A phenylalanine on a surface loop was the landmark of this site, lying against two helices of an 84-residue minibinder. It belonged to a Clostridium multifunctional tRNA nucleotidyl transferase/2'3'-cyclic phosphodiesterase/2'nucleotidase/phosphatase, possibly represented here by a single domain. All structures and binding effects described here were computed, and experiments might tell a different story.

The target sequence: MEKNKLREIQKELIICEKPSSYLEEIKDSLRNTPLDALLILQNTEQNLKYHPEGNVWNHVMQVIDTAAKVKEFANDKESLMMGALLHDVGKGPTTKKNKQGRWISYNHDVEGVKLAEKILDYYNYENDEKSKILNLIKYHMHHLYIIQDLPFAKTKEMIKDVDLNDMILLFISDRLGRGQLEDNKKAKEIEDIKKVISILEENYNLDLKNIKEKVKKIEKII

The starting binder: VIELIEELLASVEYEPDDDRNSDYQNYTSYHFSLAMNEAIDAYNNGDTDRFDEVIADLKKMYQYLRSQGYTWETIIAIWEKMNE

Binder helix 2 ran past target Ile104, Tyr106, Met141 and Tyr145 and reached the landmark, Phe152. Helix 3 covered the target stretch from Gln148 to Phe152. Each variant was made from the best design so far, the incumbent, and compared with it. Changes always refer to binder positions.

Y27I was predicted to be damaging. In helix 2, binder Tyr27 had hydrogen-bonded to target Asp109 and rested against Tyr145 and Phe152. Isoleucine is shorter and has no hydroxyl, so lost reach or polarity may have mattered, but the variant could not be placed reliably on the target.

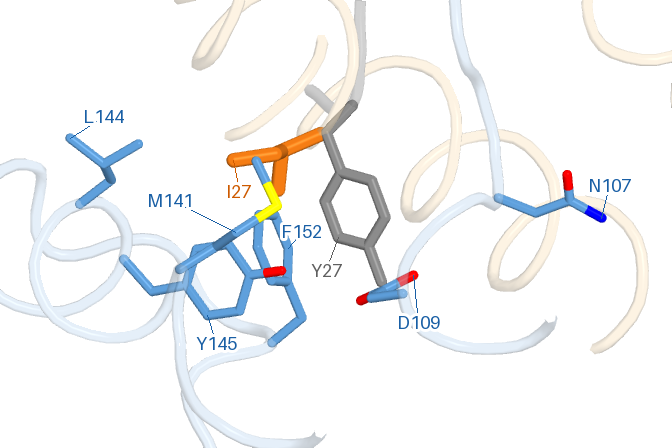
Y27I is shown with the old side chain in gray, the new one in orange, and target residues including Asp109, Tyr145 and Phe152 in blue. Throughout, dashed lines are the polar contacts of just the one model drawn; a bond that most other predictions lack is treated as absent in the text.

The pair D57L/Y70E was also modelled as damaging. Asp57 in binder helix 3 had touched target Pro151, while Tyr70 in a binder loop had hydrogen-bonded to target Arg102. Leucine beside proline and glutamate beside arginine are plausible pairings, yet no trustworthy arrangement emerged, and neither change could be blamed individually.

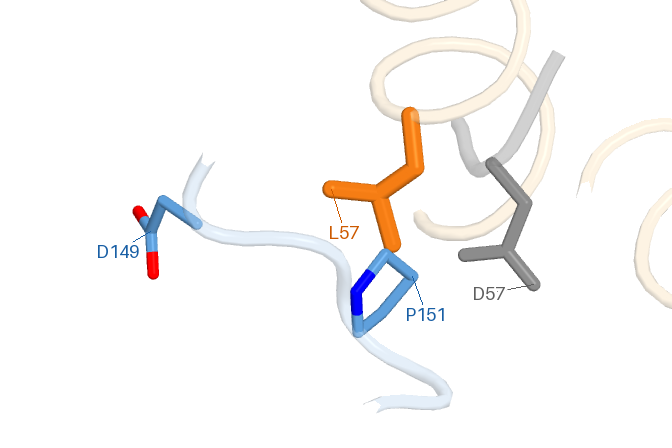
D57L is shown beside target Asp149 and Pro151.

For N26T/D57F, the predicted effect was damaging. Binder Asn26, in helix 2, had lain against target Ile104 and Tyr106. Threonine, a branched residue that helices accommodate poorly, replaced it, and a bulky ring replaced the aspartate near target Pro151. Either could have interfered, though the new contacts were too uncertain to read.

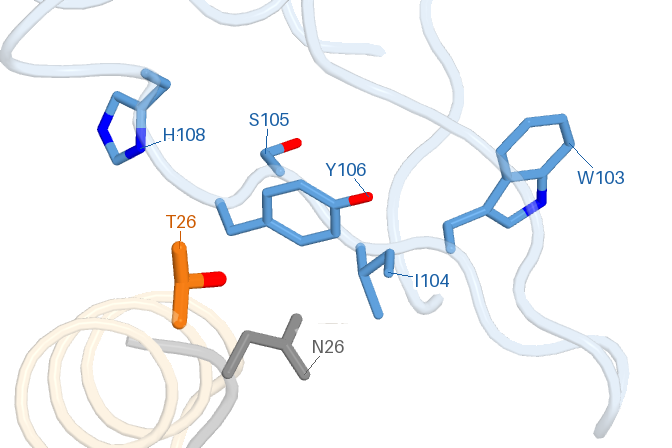
N26T appears with target Trp103, Ile104, Ser105, Tyr106 and His108.

D23L/K60Y came out as damaging in the prediction. Binder Asp23 in helix 2 had formed a salt bridge with target Lys91, as had binder Lys60 in helix 3 with target Asp149. Uncharged replacements could preserve neither pairing, which may explain why no dependable binding geometry remained.

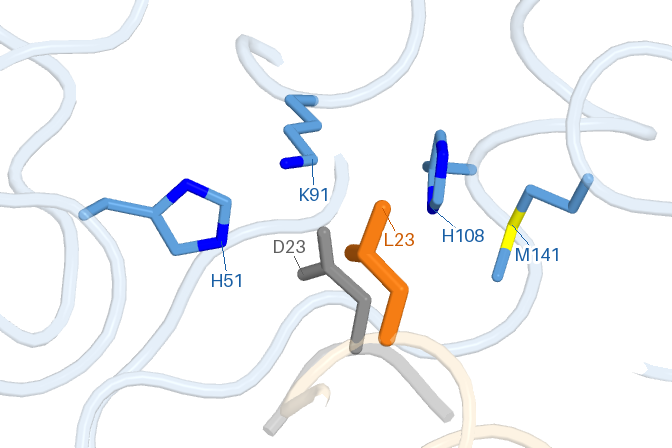
D23L, with the variant laid onto the earlier design's pose, is shown near target His51, Lys91, His108 and Met141.

N26M/Y64L was predicted to be damaging, leaving the starting design as incumbent. Binder Tyr64 in helix 3 had leaned on target Leu144 and Gln148, and leucine offered less surface for that job. Methionine added length at the position facing target Ile104 and Tyr106. With the complex poorly defined, the cause stayed unresolved.

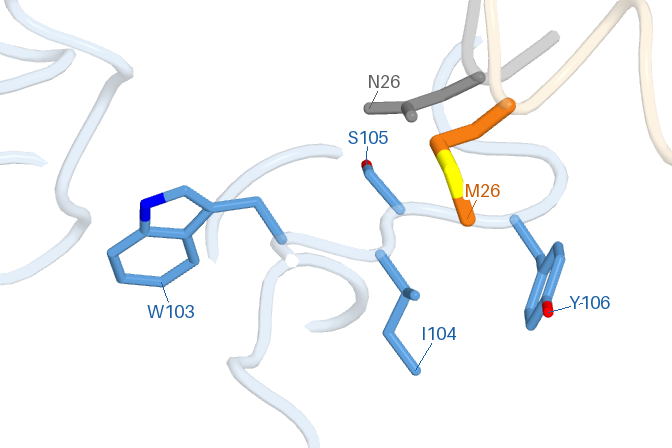
N26M is drawn alongside target Trp103 through Tyr106.

N26S/Y27E was predicted to be strongly advantageous and became the incumbent. The smaller binder Ser26 kept contact with target Tyr106. Binder Glu27 gave up the tyrosine's contacts, instead hydrogen-bonding to the backbone of target Asn107 and lying against Met141. A carboxylate is a good acceptor for a backbone NH, and that bond may have outweighed repulsion from nearby target Asp109. Because the changes came together, this variant could not divide the credit.

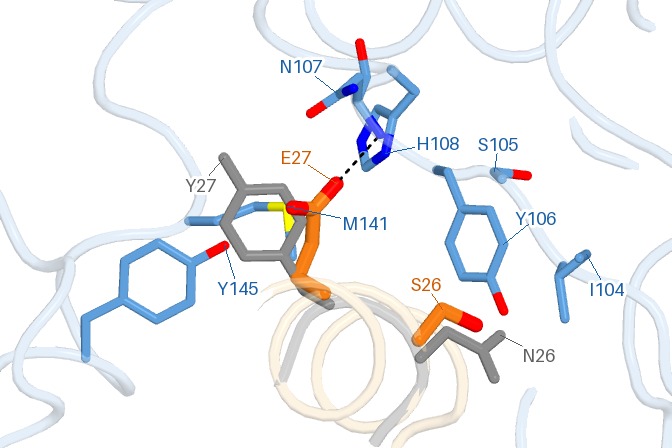
Y27E and N26S are shown among target residues including Ile104, Tyr106, Asn107 and Met141.

In helix 4, A77Q/K81E was computed to be advantageous, and both changes were carried forward. Neither original residue had made a lasting target contact. Binder Gln77 now grazed target Gln100, while binder Glu81 hydrogen-bonded to that glutamine and lay against target Lys99. Replacing a positive charge with a negative one beside a lysine plausibly helped this helix engage the loop, although that change was not tested alone.

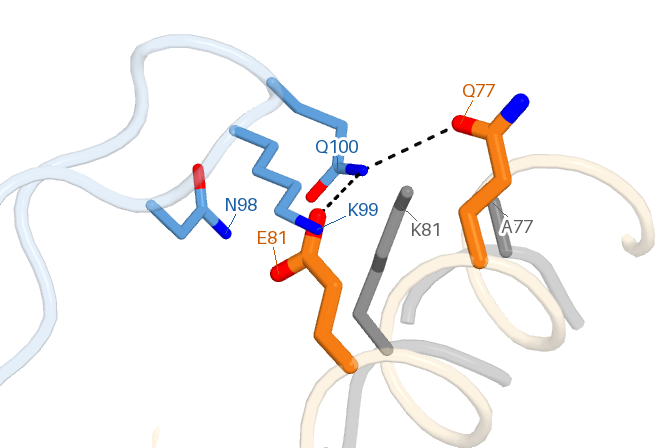
K81E and A77Q appear with target Asn98, Lys99 and Gln100.

The single change Q63R was predicted to be advantageous and joined the incumbent. Binder Gln63 in helix 3 had lacked a steady partner on the target, whereas arginine hydrogen-bonded to the backbone of target Gln148. Its longer side chain probably carried a donor across a gap that glutamine could not span.

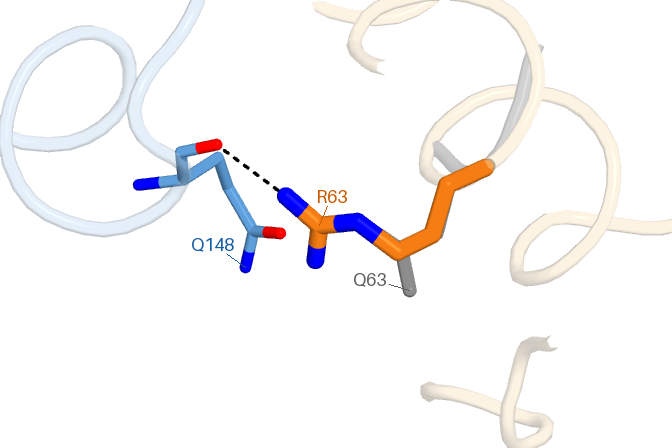
Q63R is shown with target Gln148.

E27L was damaging by prediction. Binder Leu27 still touched target Asn107 and Met141, and binder Tyr24 gained a hydrogen bond to the Met141 backbone, but the glutamate's bond to the Asn107 backbone was gone. That polar contact therefore seemed worth more than relief from the like charge of target Asp109. Together with the earlier isoleucine, this argued against a purely aliphatic side chain here.

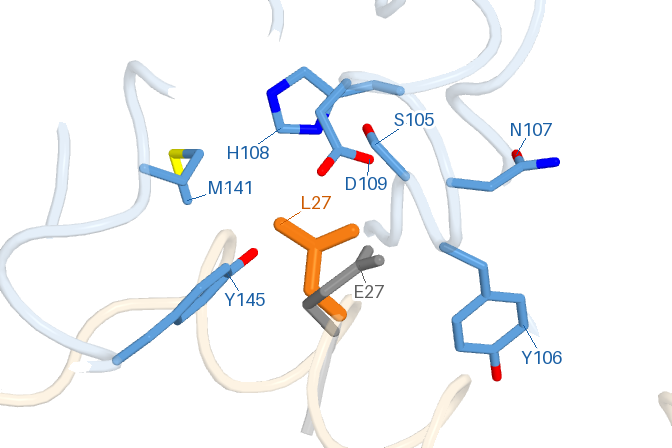
E27L is drawn with target residues including Asn107, Asp109 and Met141.

S26N/Q77A, which restored two starting residues, was predicted to be tolerated, with no clear difference, so the incumbent stayed. Binder Asn26 kept the serine's contacts with target Ile104 and Tyr106 and added a hydrogen bond to the Trp103 backbone. Binder Ala77 brushed target Gln100 just as glutamine had. This suggested that binder Glu27 and Glu81 had supplied most of the benefit in their respective pairs.

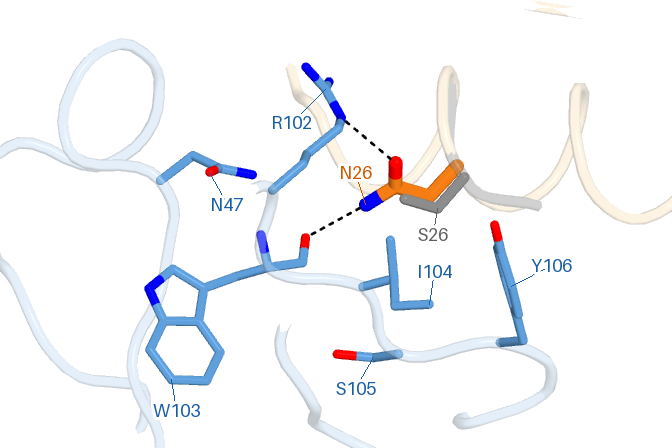
S26N appears near target residues including Trp103, Ile104 and Tyr106.

With H31W, the expected effect was damaging. At this helix 2 position, histidine and tryptophan both lay against target Phe152, so the contacts did not explain the loss. The larger ring may simply have fitted less comfortably.

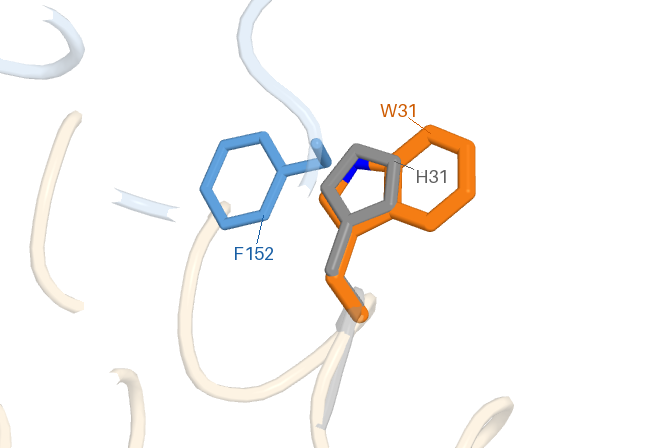
H31W is shown against target Phe152.

Q77L was modelled as neutral and was not kept. Leucine, like glutamine and alanine, only skimmed target Gln100, suggesting that this position contributed little. Elsewhere, binder Asp19 gained salt bridges to target Arg175 and Arg178 but also approached the like-charged target Asp192, with no net benefit.

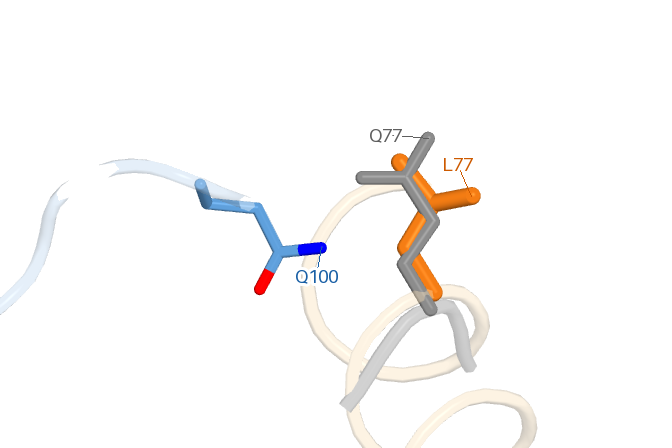
Q77L is drawn beside target Gln100.

R20I/S26N was predicted to be tolerated, without displacing the incumbent. In the loop before helix 2, binder Arg20 had made only glancing contact with target Tyr50, Arg175, Arg178 and Glu189, and isoleucine settled against Tyr50. Binder Asn26 again bonded to the backbone of target Trp103. Binder Asp19 and Arg63 also gained polar contacts, to target Arg175 and Gln148 respectively, a reminder that added contacts need not improve a design.

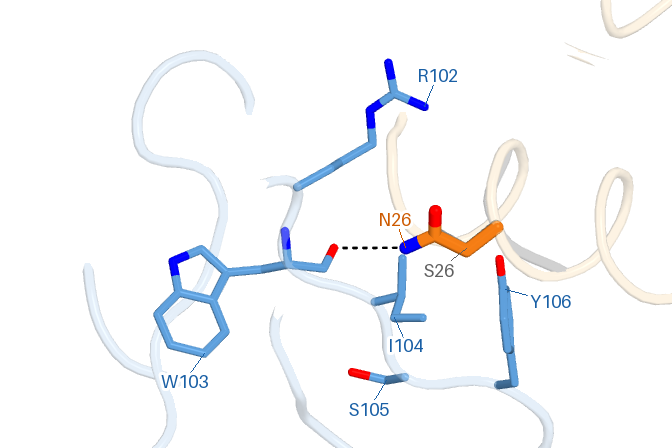
S26N is shown along target Arg102 through Tyr106.

For R20Q/M82V, predicted binding was essentially unchanged, and neither change was adopted. Binder Gln20 just reached target Tyr50. In helix 4, binder Met82 had rested on target Tyr106, which the shorter valine scarcely met. New hydrogen bonds from binder Arg63 and Gln77, to target Gln148 and Gln100 respectively, may have offset the looser packing.

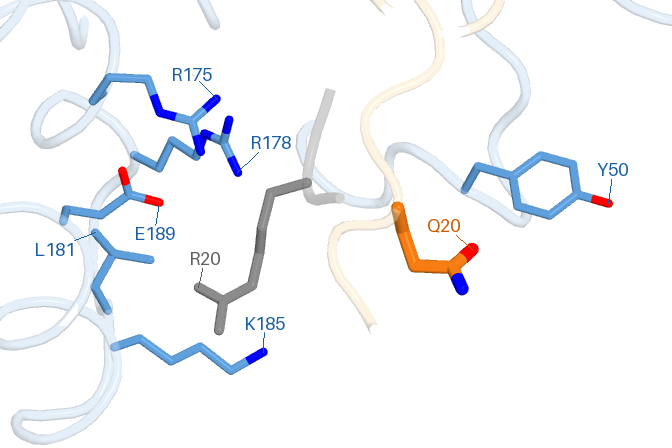
R20Q appears with target residues including Tyr50, Arg175, Arg178 and Glu189.

Y30L/H31V was predicted to be severely damaging. In helix 2, binder Tyr30 had covered target Tyr106 and Asn107, but leucine reached only Tyr106. Binder Val31 still touched target Phe152. Binder Glu27 now met Phe152 too, and lost its hydrogen bond to the target Asn107 backbone. The two rings may have held the helix in position for that bond, though their separate roles were not resolved.

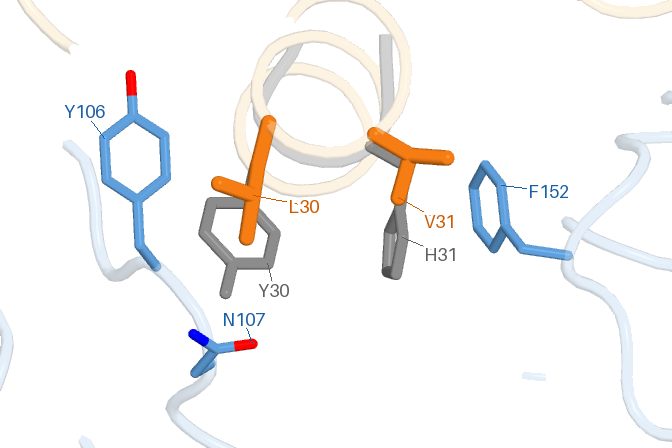
Y30L and H31V are shown with target Tyr106, Asn107 and Phe152.

The loop change R20Y was computed to be tolerated, and the incumbent stood. Binder Tyr20 packed against target Tyr50, while binder Ser22 lost its contact with the same ring, apparently an even trade. Binder Glu81 also picked up a hydrogen bond to target Gln100. Charged, aliphatic, polar and aromatic residues had now fared alike at position 20.

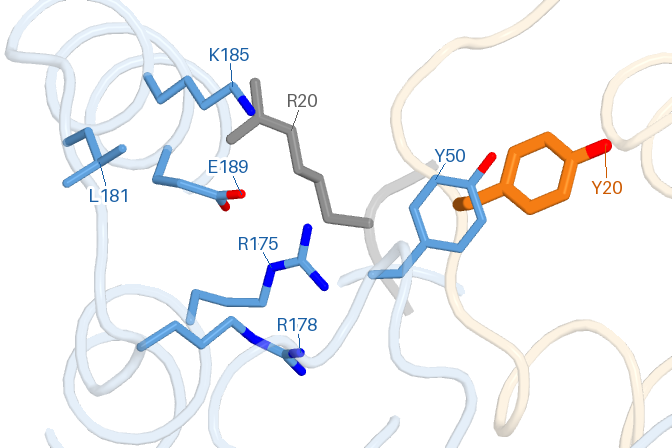
R20Y is drawn near target residues including Tyr50, Arg175 and Arg178.

D17N/K60W was heavily damaging in the prediction. Binder loop position 17 stayed in faint contact with target Gln148. Binder Trp60 still touched target Asp149 but lost the lysine's salt bridge to it and its packing against Pro151. New hydrogen bonds from binder Gln25 and Tyr70 to target Arg102 did not compensate. Loss of the charge pair was a plausible cause, consistent with the earlier variant containing K60Y, although position 60 was never changed alone.

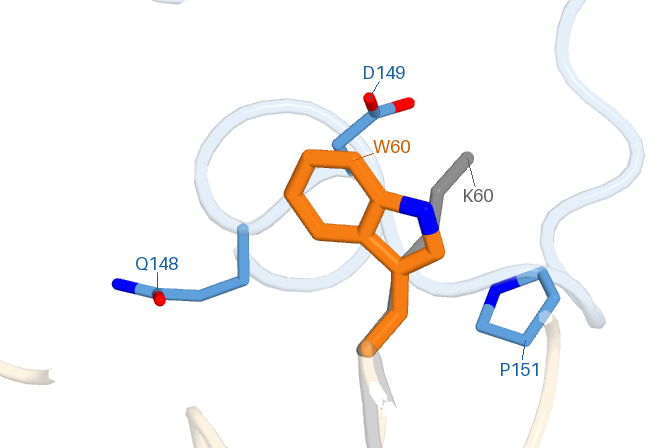
K60W is shown beside target Gln148, Asp149 and Pro151.

The best design overall thus carried N26S/Y27E/Q63R/A77Q/K81E. It was predicted to bind far better than the start, with a confidently modelled interface.

Its sequence: VIELIEELLASVEYEPDDDRNSDYQSETSYHFSLAMNEAIDAYNNGDTDRFDEVIADLKKMYRYLRSQGYTWETIIQIWEEMNE

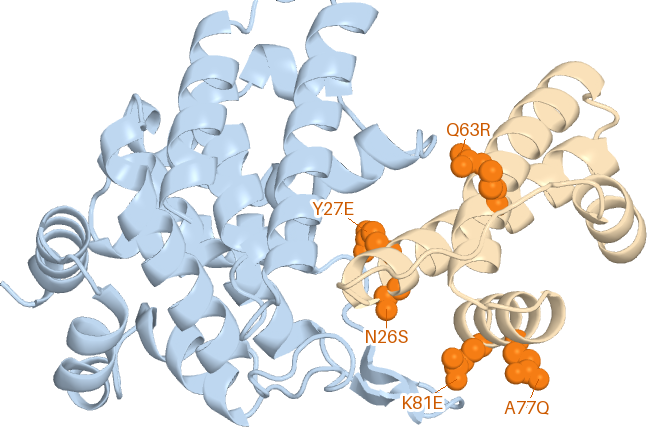
The whole final complex is shown with the target in pale blue, the binder in pale orange, and side chains that differ from the start as orange spheres.

Taken together, the predictions favored a binder anchored by helix 2, with glutamate at position 27 bonding to the backbone of target Asn107. They favored keeping binder Tyr30 against target Tyr106 and Asn107, and the modest ring of binder His31 against target Phe152. Binder Tyr24 nestled among target Met141, His143, Leu144 and Tyr145, although its importance went untested.

Around that core, the favored design used complementary charges and polar reach: binder Asp23 for target Lys91, binder Lys60 for target Asp149, a long donor at position 63 for the target Gln148 backbone, and an acid at position 81 beside target Lys99. Binder positions 20 and 77 were permissive, and position 26 accepted serine or asparagine. The predictions disfavored aliphatic residues at 27, tryptophan at 31, and removing the rings at 30 and 31 together. On the weaker evidence of paired changes, they also argued against hydrophobic or aromatic replacements for the charges at 23, 57 and 60, and against giving up binder Tyr64 or Tyr70.